Minibinder mutations at a helical surface of FlgC

The binder covers a largely helical surface of the bacterial flagellar basal-body rod protein FlgC, where methionines and other nonpolar side chains lie among polar and charged ones. It is a minibinder of 92 residues.

Target sequence: MSFQSSLNVSVSGMTAQRQRVNTISENIANASTTRTPQGGPYRRRIVTLAAVSNDRTFEEELRSQQRSLDTATEVKVVGISQDNRAPILRYEPGHPDANEEGYVAMPNVNIMEEMVSLMEASRSYEANTAAFNATKNMAQSALDLGRNV

Starting binder sequence: SMDDLNIDERAGVAALIKLLKDPELKELFKEAVKKYGKLPGPPAARKVFKEFFQSIAKKIPDQEARAKELEKFFSKMPDETLAIMLNILLNQ

Predicted structure:
Amino acid sequence: MSFQSSLNVSVSGMTAQRQRVNTISENIANASTTRTPQGGPYRRRIVTLAAVSNDRTFEEELRSQQRSLDTATEVKVVGISQDNRAPILRYEPGHPDANEEGYVAMPNVNIMEEMVSLMEASRSYEANTAAFNATKNMAQSALDLGRNV
Amino acid sequence: SMDDLNIDERAGVAALIKLLKDPELKELFKEAVKKYGKLPGPPAARKVFKEFFQSIAKKIPDQEARAKELEKFFSKMPDETLAIMLNILLNQ
Repeated sequence: MSFQSSLNVSVSGMTAQRQRVNTISENIANASTTRTPQGGPYRRRIVTLAAVSNDRTFEEELRSQQRSLDTATEVKVVGISQDNRAPILRYEPGHPDANEEGYVAMPNVNIMEEMVSLMEASRSYEANTAAFNATKNMAQSALDLGRNV
Repeated sequence: SMDDLNIDERAGVAALIKLLKDPELKELFKEAVKKYGKLPGPPAARKVFKEFFQSIAKKIPDQEARAKELEKFFSKMPDETLAIMLNILLNQ
């Protein structure tokens, strides 16, 4: 892997994981949002990632999310979509948004699950940051020829 | 304050604030604070969070796996970071 390719892979990974963290943070912040301007409860948002490569086969394209993670390819966010799972129903008959049966449609967000995802994304971001800093430090040392001792 | 935390740490605190709106989880947190929150200095916070997540894992079977994962992640945080987080949570 070339020096330039190592930097590009690290930056690509850092960007993707930061966007995941931001989306997870939105899900957490809106975990109790029962009414949105679009109508109904907030719906969990999902970051969609893809490996970007010029030489992918048809078979690799079919299984890309699982197999291309180990190659020297960039990972990019291709979209942010909504989780289509049903809202969580909670019995609160006094709630302004409760239906005739006393149930409120809550966002399909589990806070404990989102926290686990958050910590996993943060770990991945730290790994990419460490790789980036190591590559940058090697470049800096090469430039500081007369000052290294 | 929140300004002393990085973006991931702030998101973690926001999630904990939301979790503690659940009365059962709030009581488990209060119990952890009673046990360890009066200890001097930043190491107290580490014990509070460890006890909190261990209590969730023990008493709420549906959340056991998630609580164990979160205990592991919080155990890697510096004492000073955990102390800042605890202080924010106690002022909610």

Nothing here is measured: all structures and effects on binding are computed predictions. Each mutant is made from, and compared with, the best design so far, called the reference.

1. Problem: Does p.Arg66Phe sacrifice binding strength? Solution: Yes, predicted strength is sacrificed. In helix 4 of the binder, Arg66 rests against target Met112, Glu113 and Val116, whereas the mutant cannot be placed reliably on the target. A rigid aromatic ring may suit this partly charged spot less well than a flexible, charged side chain. The starting design remains the reference.

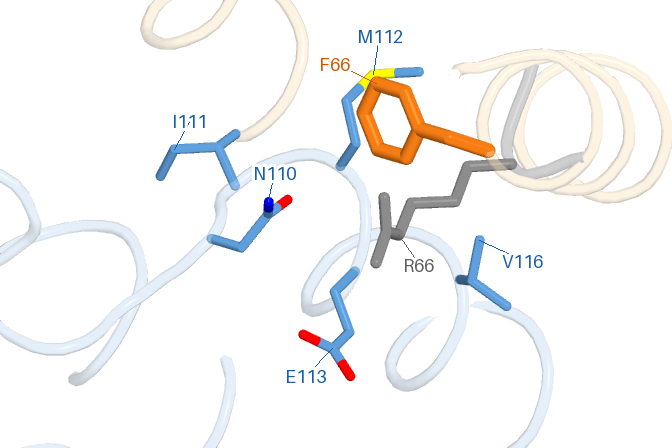
The p.Arg66Phe mutant is overlaid on the reference pose, with the old side chain gray, the new one orange, and target residues including Met112, Glu113 and Val116 blue. Each close-up shows one of several predicted models, with close polar atoms joined by dashes; a bond that most other predictions lack is treated as absent in the text.

2. Problem: Explain whether the p.Leu16Ser mutant gains or loses affinity compared with the reference. Solution: It loses predicted affinity and is set aside. Leu16, in binder helix 1, lies against target Met115, and with serine the model finds no dependable arrangement of the complex. A small hydroxyl side chain probably cannot replace leucine's nonpolar contact with the methionine.

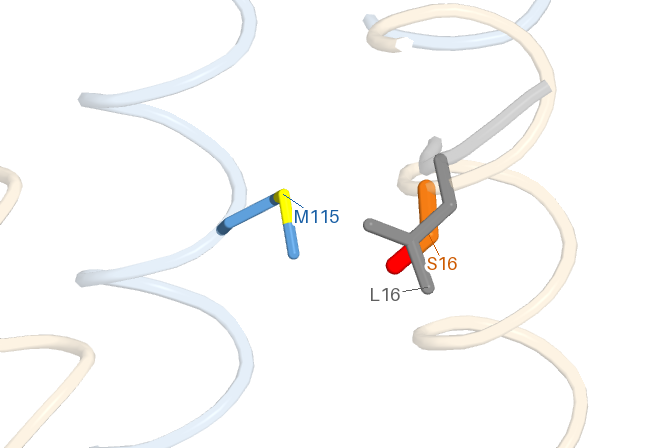
The p.Leu16Ser mutation is shown beside target Met115.

3. Problem: In the computational model, does p.Phe73Asp tighten or loosen the complex? Solution: It tightens the modelled complex greatly. Phe73, in binder helix 4, touches target Met119 and Glu120. Aspartate keeps the Met119 contact, gives up Glu120 and forms a salt bridge with target Arg123. Pairing with that positive charge is the likely source of the gain, and this mutant becomes the reference.

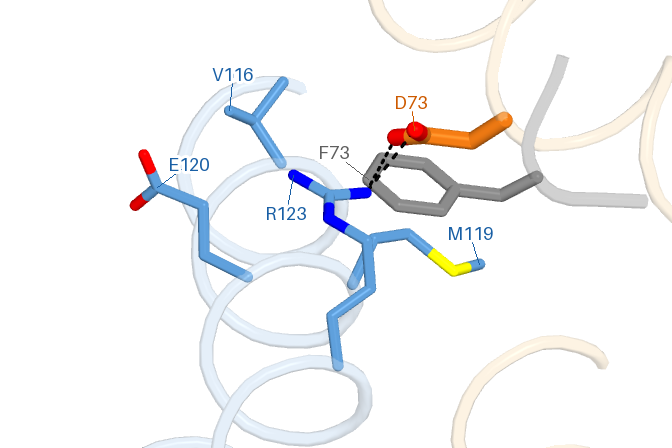
The p.Phe73Asp mutation is shown with target Val116, Met119, Glu120 and Arg123.

4. Problem: Is binding impaired by p.Leu70Phe? Solution: Yes, predicted binding is severely impaired. From binder helix 4, Leu70 nestles against target Met112, Met115 and Val116, but the mutant has no trustworthy placement. Phenylalanine is also hydrophobic, so its larger, flatter shape is the probable difficulty. Leu70 stays.

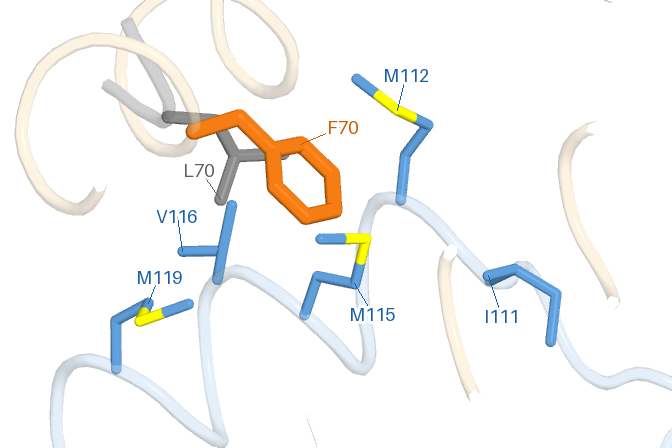
The p.Leu70Phe mutant is overlaid on the reference pose near target Met112, Met115 and Val116.

5. Problem: Does p.Arg66Phe + p.Asp73Leu sacrifice binding strength? Solution: Yes, a great deal of predicted strength is lost, and neither mutation is kept. In the reference, these helix 4 residues reach target Met112, Glu113 and Val116 (from Arg66) and Met119 and Arg123 (from Asp73). The mutant yields no convincing complex. Leucine cannot form the salt bridge to Arg123, and Phe66 is unfavorable alone in mutant 1, so both may contribute, in unknown shares.

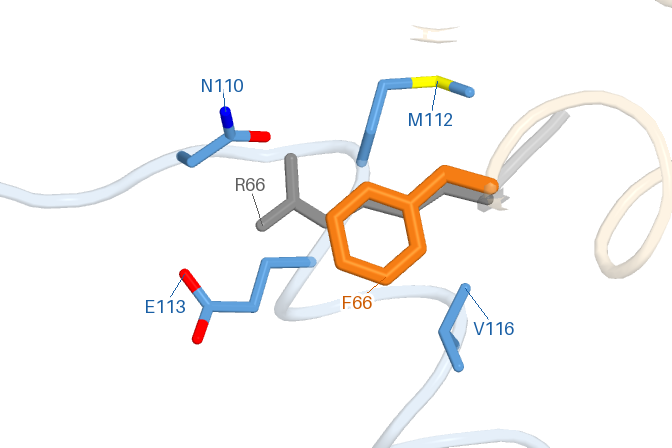
The p.Arg66Phe mutation of this pair is overlaid on the reference pose near target Met112, Glu113 and Val116.

6. Problem: Explain whether the p.Leu19Phe mutant gains or loses affinity compared with the reference. Solution: It loses predicted affinity by a wide margin. Leu19, in binder helix 1, meets target Ile111 and Met112. With phenylalanine the binder's position becomes uncertain, perhaps because there is too little room for a ring against those side chains. The reference keeps Leu19.

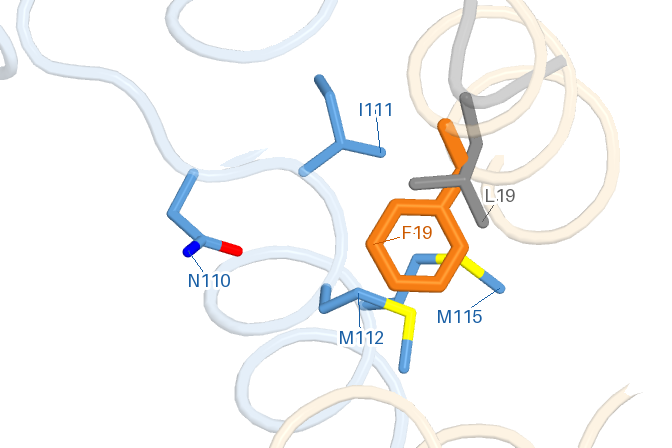
The p.Leu19Phe mutant is overlaid on the reference pose near target Ile111, Met112 and Met115.

7. Problem: In the computational model, does p.Leu70Val tighten or loosen the complex? Solution: It loosens the modelled complex sharply and is dropped. No reliable binding geometry emerges to show what replaces the contacts of binder Leu70 with target Met112, Met115 and Val116. Valine is shorter and less favorable in a helix. Since the larger phenylalanine also fares badly, this site appears to select for leucine's size and shape.

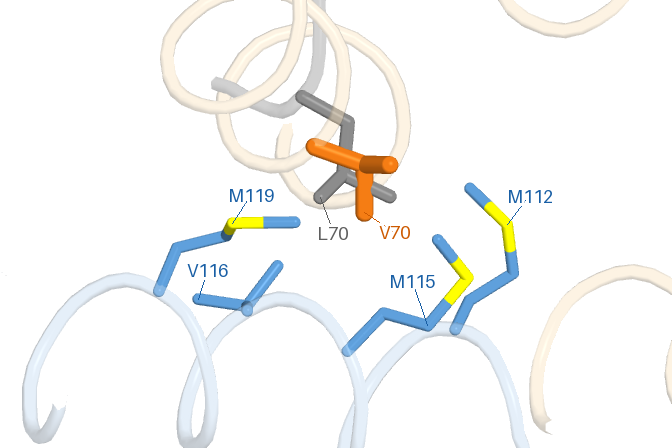
The p.Leu70Val mutant is overlaid on the reference pose near target Met112, Met115, Val116 and Met119.

8. Problem: Is binding impaired by p.Ala11Val? Solution: Not at all; predicted binding is enhanced. Ala11, in binder helix 1, touches target Leu118, and valine keeps that contact while also reaching target Ser25. Its extra methyl groups plausibly fill space that alanine leaves open. Val11 joins Asp73 in the reference.

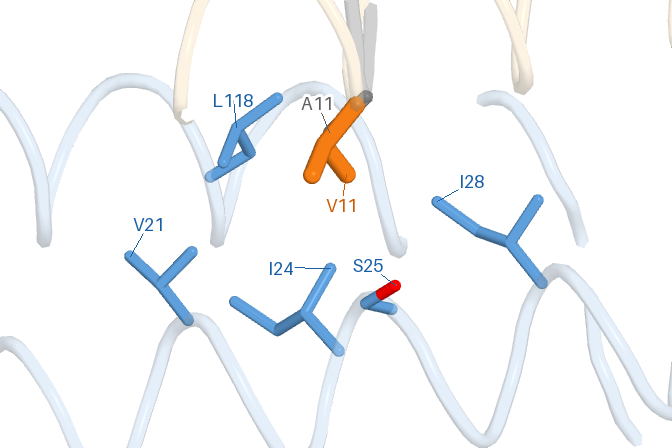
The p.Ala11Val mutation is shown with target Val21, Ile24, Ser25, Ile28 and Leu118.

9. Problem: Does p.Asp8Phe + p.Leu25Tyr sacrifice binding strength? Solution: No, predicted strength improves. Asp8, in binder helix 1, forms a salt bridge with target Arg18, touches Val21 and Ser122, and hydrogen-bonds to that serine. Phe8 gives up the polar bonds and lies against target Val21, Ala121, Ser122 and Tyr125. In binder helix 2, Leu25 has no lasting target contact, whereas Tyr25 reaches target Met112. Binder Arg66 also gains a salt bridge with target Glu113. Broader packing by the rings may outweigh the lost bonds, but neither mutation can be credited alone. Both enter the reference.

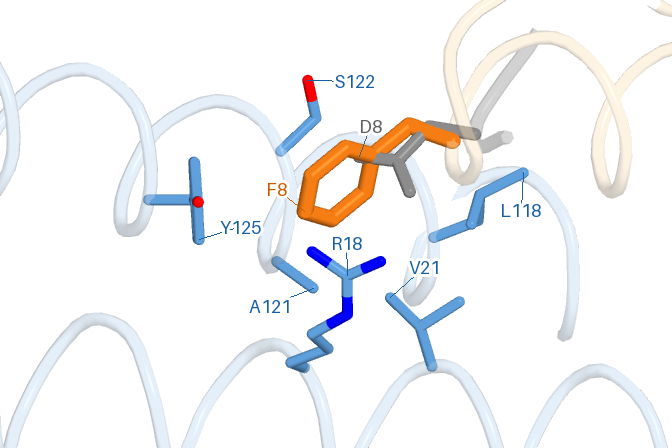
The p.Asp8Phe mutation is shown with target Arg18, Val21, Ala121, Ser122 and Tyr125.

10. Problem: Explain whether the p.Lys18Thr mutant gains or loses affinity compared with the reference. Solution: Neither; predicted affinity is roughly conserved. Lys18, in binder helix 1, contacts target Ile28, Ala29 and Ile111 and hydrogen-bonds to the Ala29 backbone. The shorter threonine retains only Ile111, which suggests that the other interactions add little overall. The reference is unchanged.

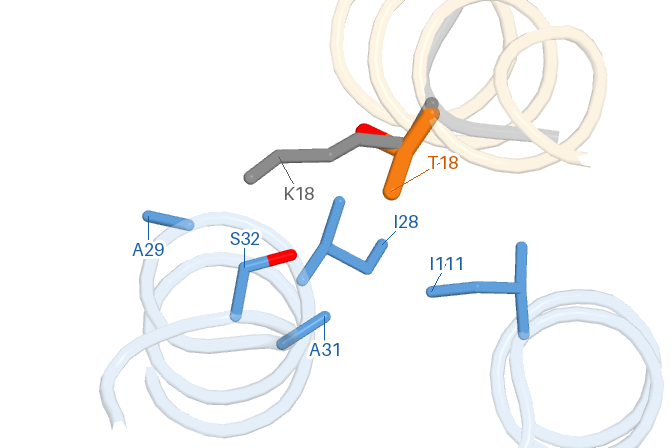
The p.Lys18Thr mutation is shown with target Ile28, Ala29 and Ile111.

11. Problem: In the computational model, does p.Lys18Gln tighten or loosen the complex? Solution: Neither; the modelled complex is about as tight as before. Glutamine keeps target Ile28 and Ile111 within reach and moves the backbone hydrogen bond from Ala29 to Ile28. Elsewhere, binder Arg66 loses its salt bridge with target Glu113. Binder position 18 seems to accept various polar side chains, and lysine stays.

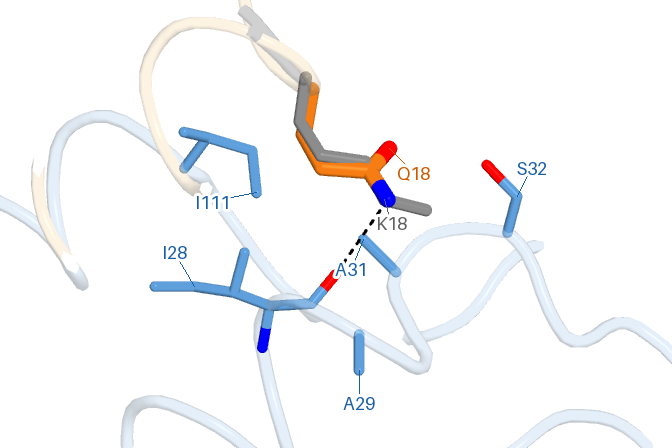
The p.Lys18Gln mutation is shown with target Ile28, Ala29 and Ile111.

12. Problem: Is binding impaired by p.Pro43Glu + p.Arg46Lys? Solution: No, predicted binding is essentially preserved. Both positions lie in binder helix 3 and make no persistent contact with the target before or after, which probably explains the result. Binder Met77 loses its contact with target Met119 at no evident cost. Neither mutation is carried forward.

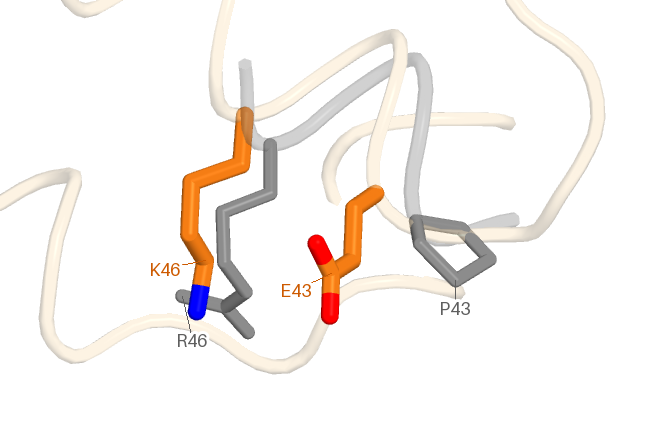
The p.Pro43Glu + p.Arg46Lys mutations are shown, with no target residue near enough to draw.

13. Problem: Does p.Leu16Ile sacrifice binding strength? Solution: No, predicted strength stays about the same. Isoleucine meets target Met115 as leucine does, while binder Arg66 no longer sits near the like-charged target Arg85. Taken with the serine mutant, this suggests that binder position 16 needs nonpolar bulk but tolerates different branching. Leu16 is retained.

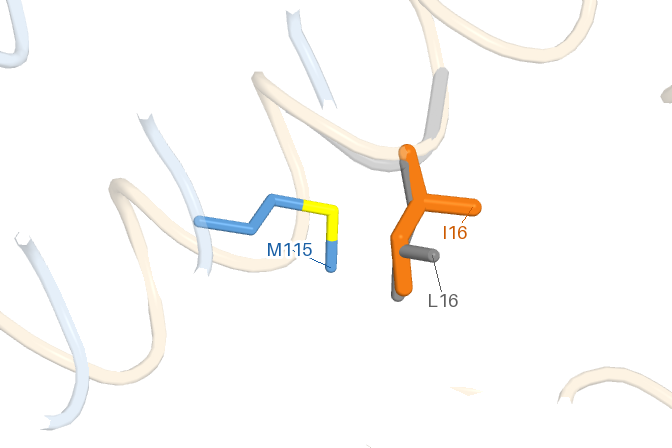
The p.Leu16Ile mutation is shown beside target Met115.

14. Problem: Explain whether the p.Lys26Leu + p.Gln63Glu mutant gains or loses affinity compared with the reference. Solution: Neither; computed affinity is about level. Position 26, in binder helix 2, has no stable target contact with either side chain. In a binder loop, Glu63 keeps glutamine's contact with target Met112 and adds a hydrogen bond to target Asn110. Binder Arg66 is again clear of target Arg85. These seemingly helpful changes bring no gain, for reasons the contacts do not reveal, and the reference stands.

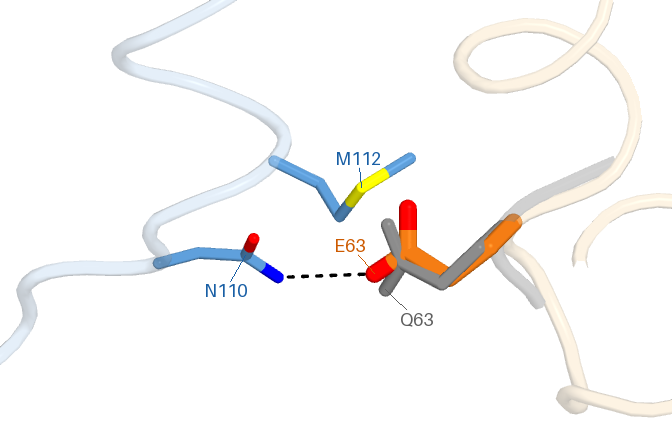
The p.Gln63Glu mutation is shown with target Asn110 and Met112.

15. Problem: In the computational model, does p.Arg66Glu + p.Glu69His tighten or loosen the complex? Solution: Neither; modelled tightness is much the same, and the pair is not adopted. In binder helix 4, Glu66 still lies against target Met112, Glu113 and Val116, but now faces Glu113 with a like charge in place of a salt bridge. His69 loses glutamate's bridge to target Arg123 and only grazes Val116. Binder Lys18 also leaves target Ile111. New contacts may compensate, as binder Phe53 reaches target Met112 and binder Gln63 hydrogen-bonds to target Asn110.

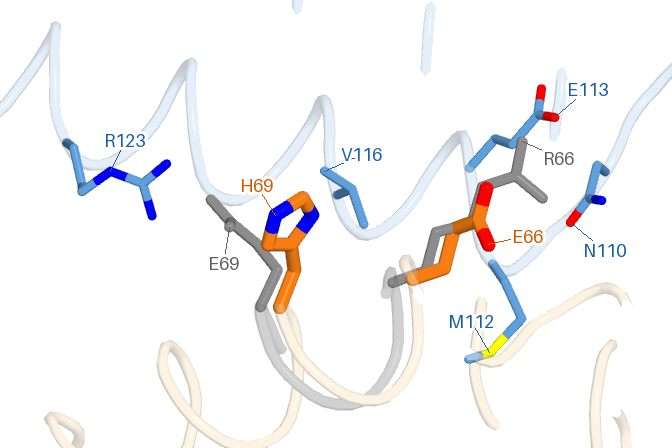
The p.Arg66Glu + p.Glu69His mutations are shown with target Asn110, Met112, Glu113, Val116 and Arg123.

16. Problem: Is binding impaired by p.Glu69Arg? Solution: No, it is expected to be about as strong. Binder Arg69 replaces the salt bridge to target Arg123 with a nearby like charge, while leaning on target Val116. The added packing may offset the repulsion, or charge at this position may matter little. Glu69 stays.

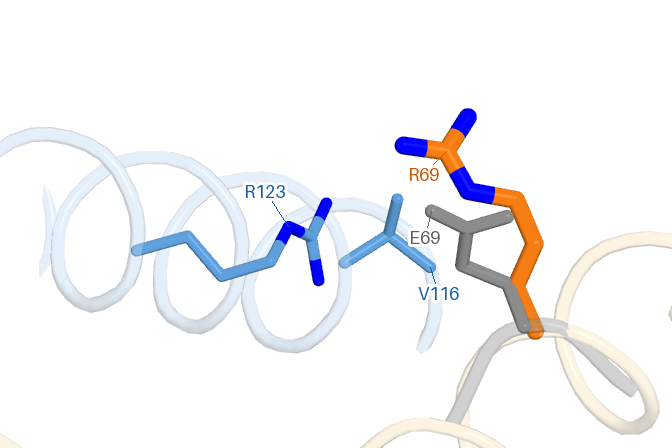
The p.Glu69Arg mutation is shown with target Val116 and Arg123.

17. Problem: Does p.Leu19Gly sacrifice binding strength? Solution: No, predicted strength is more or less preserved. Binder Leu19 contacts target Ile111 and Met112, while glycine merely brushes Ile111. Excess bulk seems to matter more here than lost packing, although the phenylalanine mutant comes from an earlier reference. Leu19 is retained.

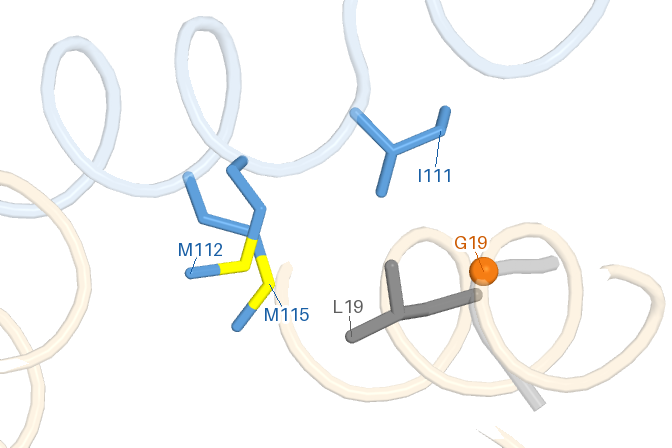
The p.Leu19Gly mutation is shown with target Ile111, Met112 and Met115.

The best design overall is mutant 9, which carries p.Asp8Phe + p.Ala11Val + p.Leu25Tyr + p.Phe73Asp. It is predicted to bind far better than the starting design, and its interface is modelled with confidence.

Final binder sequence: SMDDLNIFERVGVAALIKLLKDPEYKELFKEAVKKYGKLPGPPAARKVFKEFFQSIAKKIPDQEARAKELEKDFSKMPDETLAIMLNILLNQ

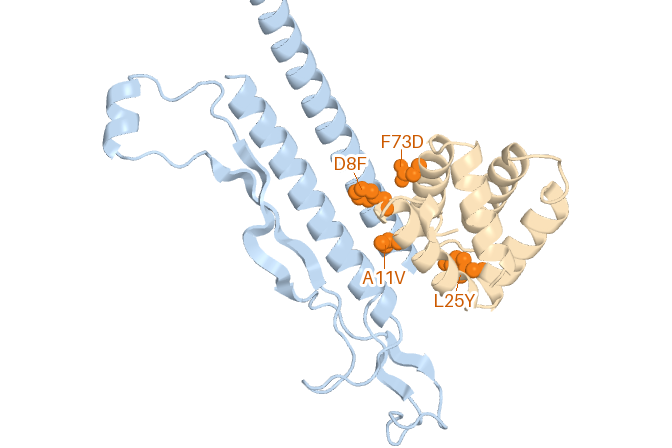
The whole final complex is shown with the target pale blue, the binder pale orange, and the side chains that differ from the start as orange spheres.

The predictions favor a binder whose helices 1 and 4 cover the target's nonpolar surface around Met112, Met115, Val116 and Leu118, with aspartate at binder position 73 pairing with target Arg123. On the binder, they favor leucine at 70, leucine or isoleucine at 16, and valine over alanine at 11. Binder Phe8 and Tyr25 are favored as a pair, reaching target Tyr125 and Met112 respectively.

Binder positions 18 and 69 tolerate several polar or charged side chains, and position 66 accepts glutamate in place of arginine, at least alongside His69, so not every modelled salt bridge appears essential. The changes to avoid in the binder are phenylalanine at 19, 66 or 70, valine at 70, serine at 16, and a hydrophobic replacement for Asp73.